Student: This site on the phosphocarrier protein HPr, from Eubacteriales, mixes greasy helical side chains with serines, an asparagine and lysines. How can a nanobody cover the hydrophobic part while satisfying the polar groups around it?

The target sequence is: MVKQEIVVNNQSGLHARPANEFVKMAAHYPCKVTLAKGSKNYNGKSIVSVLSACVKCGSSIEIVCDGEQEEEALRDLVQAVKSGLGE

The starting nanobody is: QVQLQESGGGLVQAGGSLRLSCAASGRTFIISDMGWFRQAPGKEREFVAAVRVSDGKLYYADSVKGRFTISRDNAKNTVFLQMNSLKPEDTAVYYCAGIVRRSRGGIFYQEFYWGKGTQVTVSS

Predicted structure:
């Protein structure tokens, strides 16, 4: 299990289109992907779960990857978020 | 390939209730999730609530949790949003969404189908 805390800086946060990019990338990996915000955990491979986290610009989240290719998944997801998820 | 039609919007006083309905037609068997988004003037469309078709699991935005209830009539491909304890901040156009998981070249992604929207206005 690997994890990293990150601030989401794109203007829309993890709303419809950026959330779709996150979920699309997470779905490439066999490991479990969890998005943690506050005291709650969200399934990073489920679009409605990610949307329900209501991650806005400036929010702090933790990305947790657990399983096969967990390090590659974390690296790619963190880079995608840092790059703005297409924004 | 999927058409969505909302109904049930209107004008209501703060503290009041409304029930929104959304009927899906067309290729409804491809829908993985159904739900509601809303958009206030000058703001981005935001998530409200959804149901996963496969297992009935429910998802809510924190801002509506405890006040709104989503439900689904499986037989008719219809979802409902019961909105209680309405606030002026809930004023928006409410859009029904059908979400479809797609694959292109081995890459999975989500495609959104949108209704035309129904206006909800909550007066103080």
């Amino acid at each position: 299990m690997v994890k990293q805390e990150i601030v989401v800086n794109n203007q829309s946060g993890l709303h419809a289109r950026p959330a779709n990019e996150f979920v699309k990338m997470a779905a490439h990996y066999p490991c479990k992907v969890t998005l943690a915000k506050g005291s709650k955990n969200y399934n990073g491979k489920s679009i409605v779960s990610v949307l329900s986290a209501c991650v806005k610009c400036g929010s702090s989240i933790e990305i947790v990857c657990d399983g096969e290719q967990e390090e590659e998944a974390l690296r790619d997801l963190v880079q995608a978020v840092k790059s703005g998820l297409g924004e | 390939q999927v058409q969505l039609q909302e109904s049930g919007g209107g004008l209501v006083q703060a503290g009041g209730s409304l029930r929104l309905s959304c009927a899906a037609s067309g290729r409804t068997f491809i829908i993985s999730d159904m739900g509601w988004f809303r958009q206030a003037p000058g703001k981005e469309r935001e998530f409200v609530a959804a149901v996963r078709v496969s297992d009935g699991k429910l998802y809510y935005a924190d801002s509506v949790k405890g006040r709104f209830t989503i439900s689904r009539d499986n037989a008719k491909n219809t979802v409902f949003l019961q909105m209680n304890s309405l606030k002026p901040e809930d004023t928006a156009v409410y859009y029904c969404a059908g979400i479809v998981r797609r694959s292109r070249g081995g890459i999975f992604y989500q495609e959104f189908y949108w209704g035309k929207g129904t206006q909800v206005t909550v007066s103080s």

Tutor: We can compare each variant with the parent, the best design so far. The structures, and every verdict on whether binding rises, falls or holds, come from computation rather than measurement. Numbering runs sequentially along each chain, not by an antibody scheme.

Student: Take D33→F, F108→L and Q110→T in the binder. D33, in CDR1, rests on target V48. In CDR3, F108 grazes target K24 and A27, while Q110 lies against N20 and I47, with a backbone hydrogen bond to N20.

Tutor: This variant scores far below the parent. It has no reliable bound structure, so its contacts are unknown and no one substitution can be blamed.

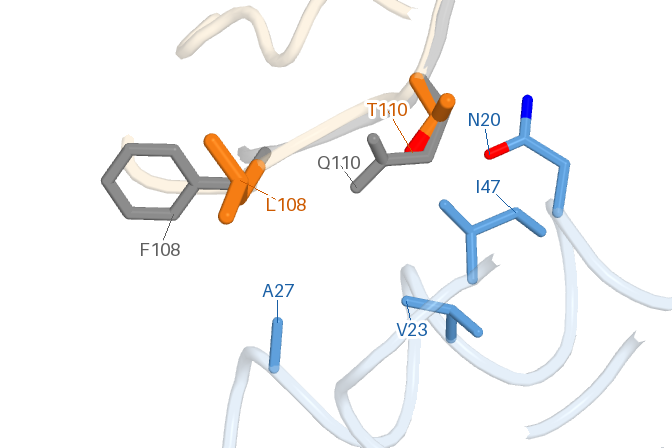
Q110→T and F108→L are overlaid on the parent's pose near N20, V23, A27 and I47, with old side chains gray, new ones orange and target residues blue. The close-ups each come from a single predicted structure, whose polar contacts are dashed; the discussion ignores those that don't recur across predictions.

Student: What about Y59→W, F108→L and Y109→F? Y59, in CDR2, covers target V48, S49 and S52, and Y109, in CDR3, leans on target K24.

Tutor: They are predicted to weaken binding greatly, leaving the docking uncertain. Tryptophan may be too broad for the tyrosine's place, though the other substitutions could also contribute.

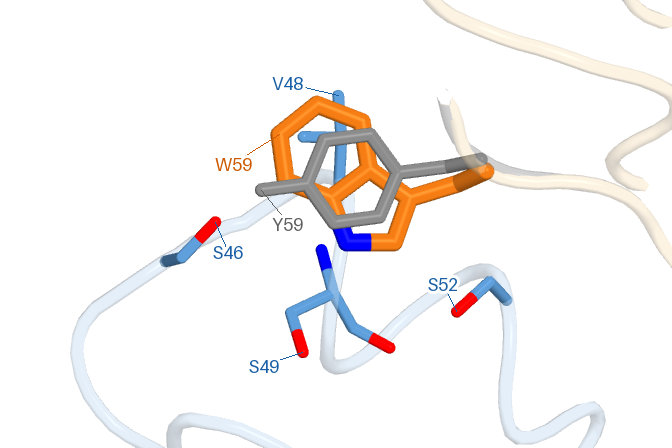
Y59→W is overlaid on the parent's pose beside target S46, V48, S49 and S52.

Student: And A50→Y alone? This CDR2 alanine touches target V48.

Tutor: It is expected to hurt badly, and no convincing complex forms. Alanine's side chain is only a methyl group, so there is probably no room for a ring where V48 comes so close.

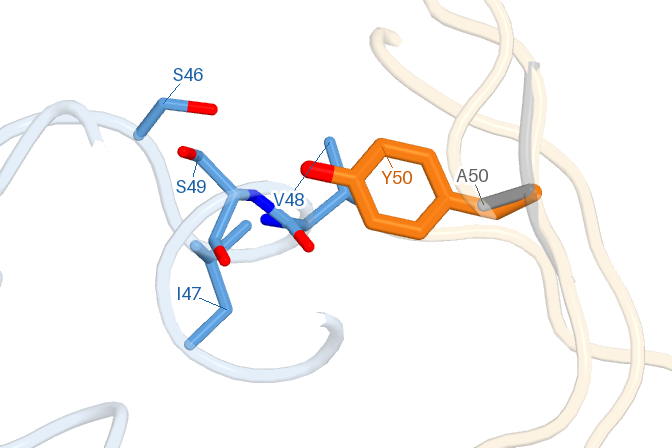
A50→Y is overlaid on the parent's pose near target S46, I47, V48 and S49.

Student: Suppose we combine Y59→V, Q110→W and F112→Y. Besides the contacts of Y59 and Q110, that alters a CDR3 ring resting on target I47.

Tutor: The combination is expected to reduce affinity sharply, with no dependable pose. Valine may cover too little of the helix, or tryptophan may crowd N20; I can't separate these effects.

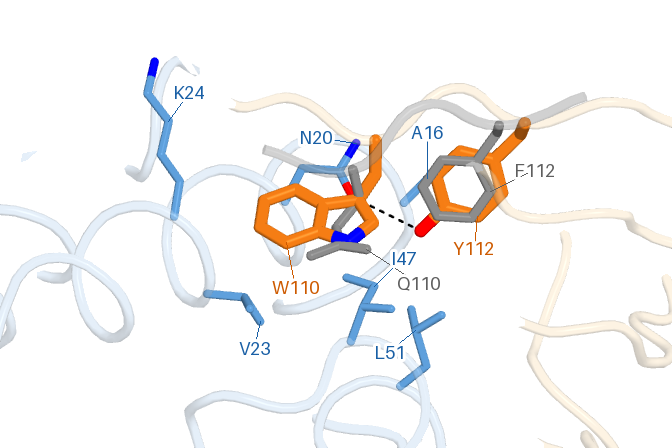
Q110→W and F112→Y are shown with target A16, N20, V23, K24, I47 and L51.

Student: How does F112→Y fare with I107→P? Binder I107, also in CDR3, lies against target K24 and H28.

Tutor: The pair scores below the parent. P107 keeps H28 but loses K24, and Y112 trades its packing on I47 for a hydrogen bond to N20. The new polar contact perhaps fails to repay the lost hydrophobic ones.

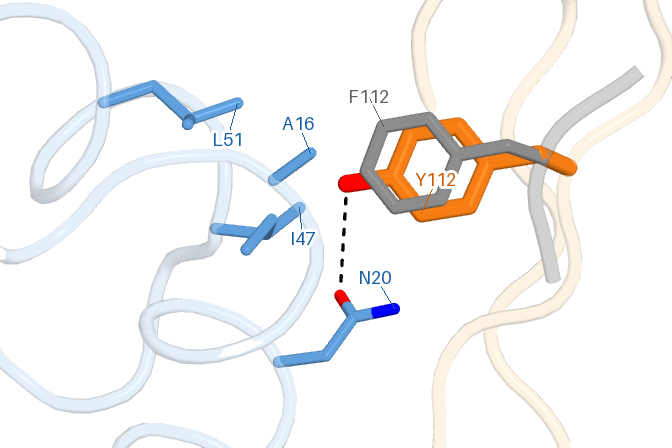
F112→Y is shown with target A16, N20, I47 and L51.

Student: Then I107→L, F108→W and F112→Y, at positions facing target K24, H28, A27 and I47?

Tutor: That is expected to hurt, and the binder's placement is unclear. Every variant with Y112 has fallen behind, hinting that a hydroxyl is unwelcome near I47, but it never appears alone.

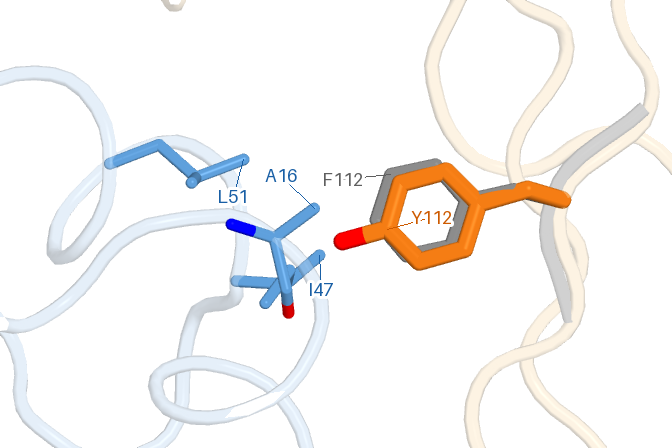
F112→Y is overlaid on the parent's pose near target A16, I47 and L51.

Student: Consider Y59→P with Y109→F, replacing the tyrosines on target V48, S49 and S52 and on K24.

Tutor: Predicted binding weakens drastically, without a trustworthy complex. Y109→F removes only a hydroxyl, whereas proline removes an aromatic ring and constrains the backbone, making it the likelier cause.

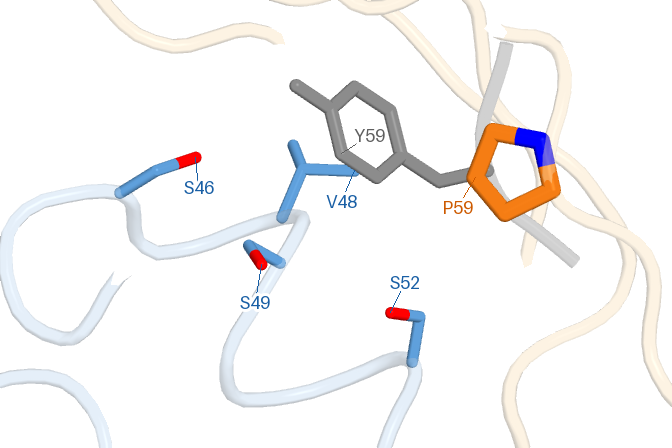
Y59→P is shown with target S46, V48, S49 and S52.

Student: What if Y59→L takes that place on V48 and the serines, together with F108→L at the light contact with K24 and A27?

Tutor: This scores far below the parent, again with no settled pose. Leucine is hydrophobic, but may lack the flat face and reach needed along this helix.

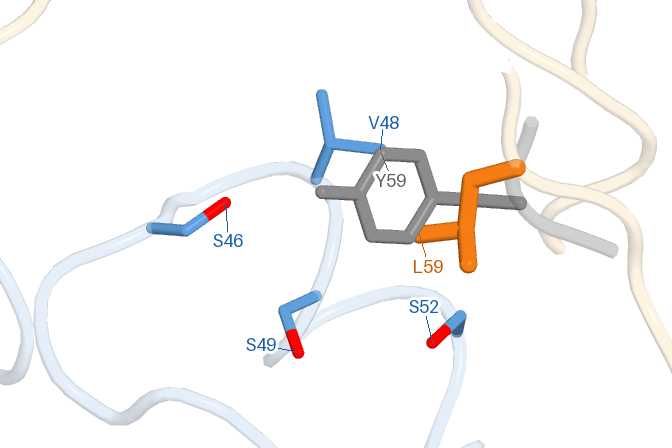
Y59→L is shown with target S46, V48, S49 and S52.

Student: Now D33→L and I99→F. D33 meets target V48, and I99, in CDR3, meets its neighbor I47.

Tutor: A large drop in affinity is expected, and no clear binding arrangement emerges. Adding hydrophobic groups opposite hydrophobic residues sounds attractive, but their shapes may not fit here.

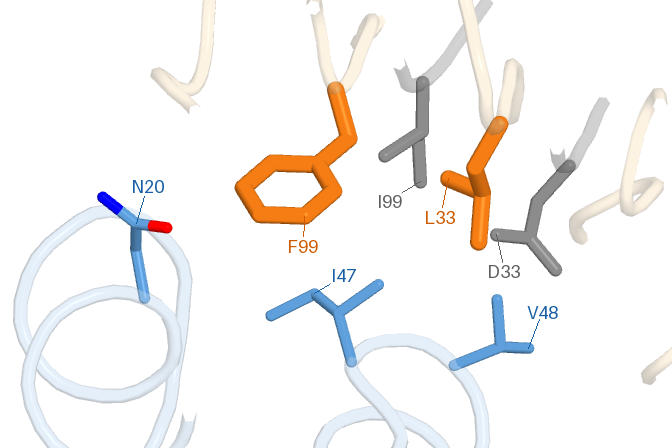
I99→F and D33→L are shown with target N20, I47 and V48.

Student: What does Y59→P do by itself to the contact with V48, S49 and S52?

Tutor: It is predicted to weaken binding severely, with no credible docking. So proline does this damage without Y109→F, presumably through lost packing, a distorted strand, or both.

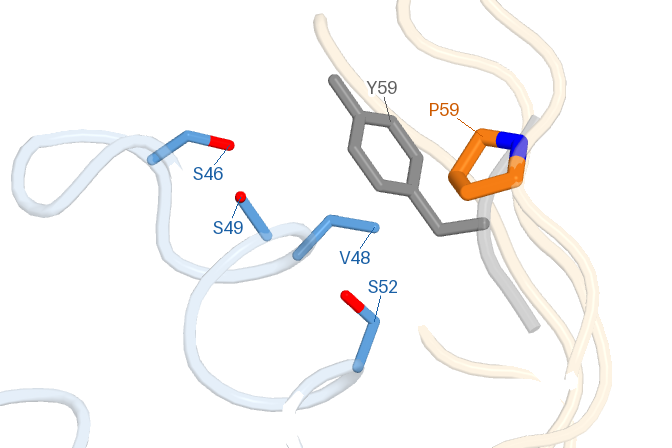
Y59→P is shown on its own with target S46, V48, S49 and S52.

Student: And Q110→K alone, where glutamine meets target N20 and I47?

Tutor: It is expected to hurt greatly, and the pose is unresolved. Lysine could still offer the backbone hydrogen bond, so I suspect its charge, placed beside greasy I47 and not far from target K24.

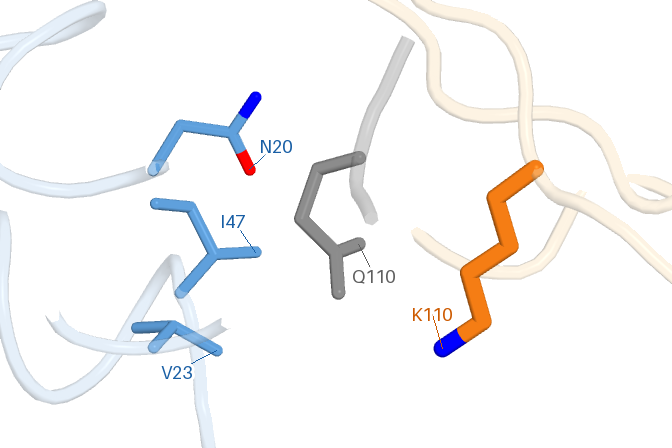
Q110→K is overlaid on the parent's pose near target N20, V23 and I47.

Student: Try D33→E, I99→V and F108→E. The old residues touch target V48, I47 and, faintly, K24 and A27.

Tutor: The variant scores far below the parent and gives no reliable contacts. Even the conservative substitutions at 33 and 99 might disturb a close fit, although the new charge at 108 could equally be responsible.

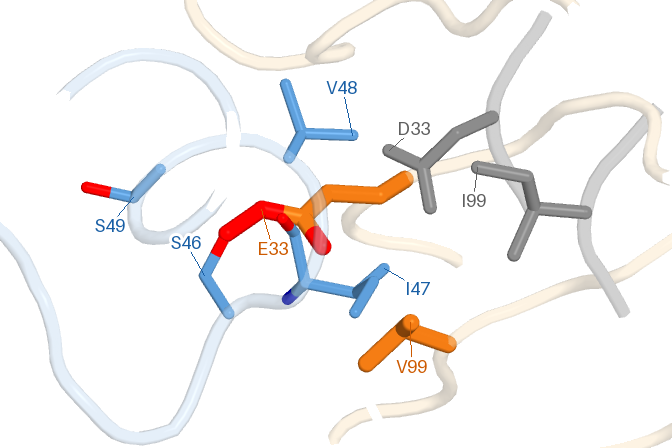
D33→E and I99→V are shown with target S46, I47, V48 and S49.

Student: What about R52→E? This CDR2 arginine hydrogen-bonds to target S46.

Tutor: It is predicted to strengthen binding, and becomes the parent. E52 keeps a hydrogen bond to S46 and adds packing on V48. A serine hydroxyl can donate or accept, so it can partner either residue, and the shorter glutamate may simply fit better. Negative charge might also suit this lysine-bearing surface, though E52 forms no salt bridge to it.

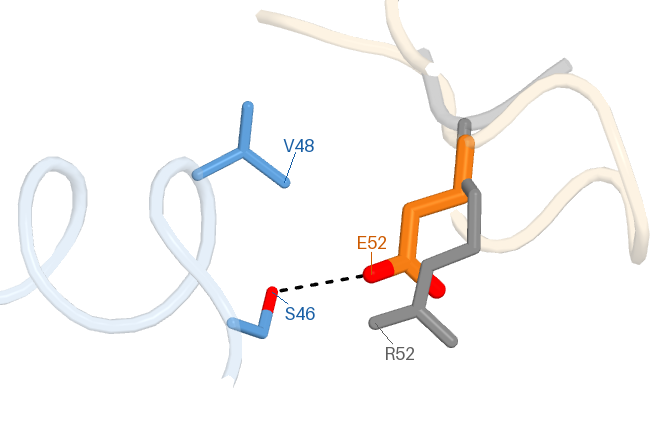
R52→E is shown with target S46 and V48.

Student: With E52 in place, take D33→W, I99→L and F108→Y. D33 and I99 still meet target V48 and I47, and F108 now rests on A27.

Tutor: These are expected to reduce affinity steeply, leaving no dependable complex. Tryptophan could overcrowd V48, but small replacements at 33 have also accompanied losses, so bulk may be only part of it.

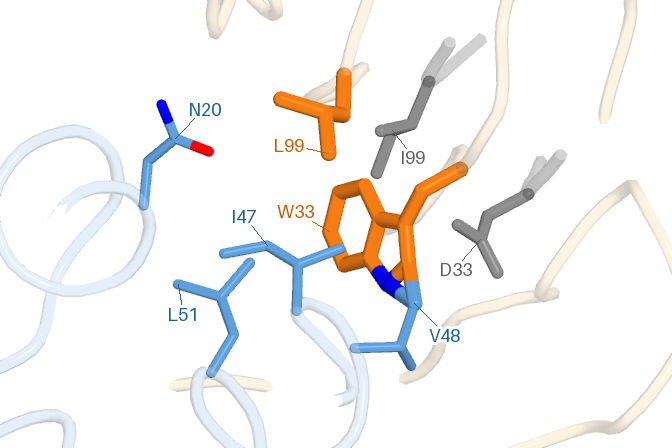
D33→W and I99→L are shown with target N20, I47, V48 and L51.

Student: How about F108→L with Q110→I? F108 sits on target A27, and Q110 has its backbone bond to N20 and packing on N20 and I47.

Tutor: The pair is expected to enhance affinity and is carried forward. L108 stays on A27, while I110 preserves the glutamine's contacts and adds V23, though binder I99 loses its packing on I47. Isoleucine plausibly bridges V23 and I47 in a way that polar threonine, charged lysine and bulky tryptophan do not. Neither substitution is isolated, but L108 can evidently be tolerated despite appearing in earlier losses.

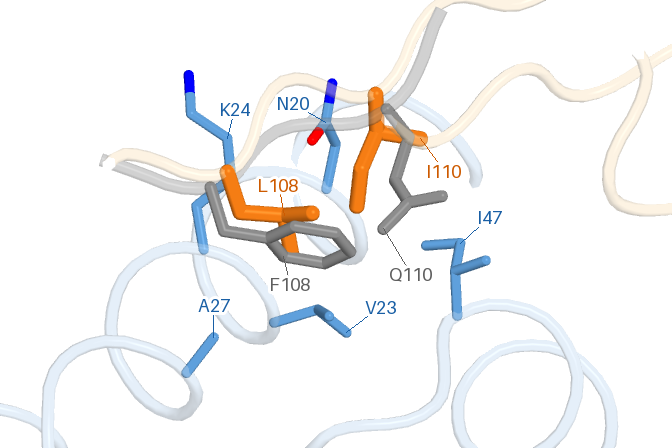
Q110→I and F108→L are shown with target N20, V23, K24, A27 and I47.

Student: From that parent, consider D33→Y, A50→L and I99→L. D33 and A50 both touch target V48, while I99 only brushes I47 and V48.

Tutor: This is expected to hurt heavily, with no convincing pose. Enlarging both residues against V48 probably crowds it, consistent with A50→Y.

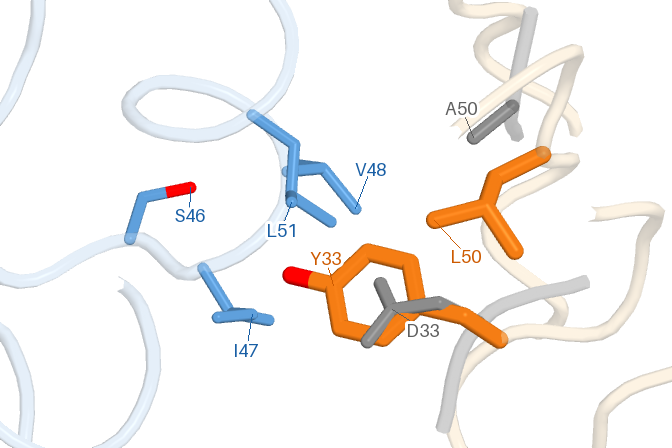
D33→Y and A50→L are shown with target S46, I47, V48 and L51.

Student: What of F29→D and I30→S in CDR1, with S103→W in CDR3? None of the old residues has a lasting contact with the target.

Tutor: This variant scores above the parent and replaces it. W103 lies on target A27, while D29 and S30 make no stable contact. Elsewhere, binder I99 regains I47 and binder R101 hydrogen-bonds to the backbone of target K45. Tryptophan may extend the covered surface, and the CDR1 substitutions may act indirectly, but the credit is shared.

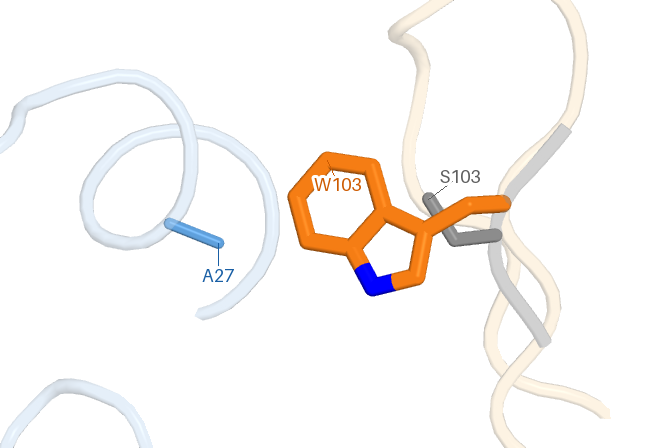
S103→W is shown with target A27.

Student: Which design is best overall?

Tutor: The one carrying F29→D, I30→S, R52→E, S103→W, F108→L and Q110→I. It scores far above the start, although its predicted interface is only moderately confident and real binding is unknown.

Its sequence is: QVQLQESGGGLVQAGGSLRLSCAASGRTDSISDMGWFRQAPGKEREFVAAVEVSDGKLYYADSVKGRFTISRDNAKNTVFLQMNSLKPEDTAVYYCAGIVRRWRGGILYIEFYWGKGTQVTVSS

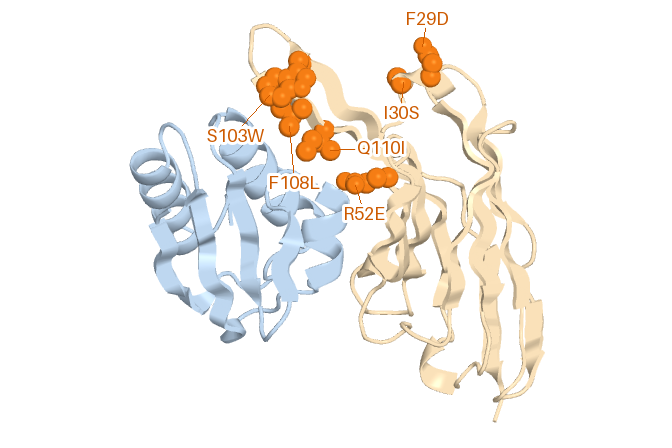
The final complex has the target in pale blue, the binder in pale orange and side chains differing from the start as orange spheres.

Student: So what does this target want from a binder?

Tutor: The predictions favor a close hydrophobic fit around target I47, V48 and L51. Binder A50 should stay small and Y59 is best kept as tyrosine. I99 and F112 cover I47, while framework F37 and F47, never varied, cover L51. D33 is safest retained, since every variant changing it scores far lower, although always with other substitutions.

Along the other helix, they favor nonpolar side chains: isoleucine at 110 against V23 and I47, with its backbone bonded to N20, and leucine at 108 and tryptophan at 103 over A27, each supported only in combination. At the polar rim, E52 pairs with S46, R101 with the backbone of K45, and D62 forms a salt bridge with K40. The predictions argue against bulk at 50, proline at 59, lysine at 110 and, less certainly, a hydroxyl at 112.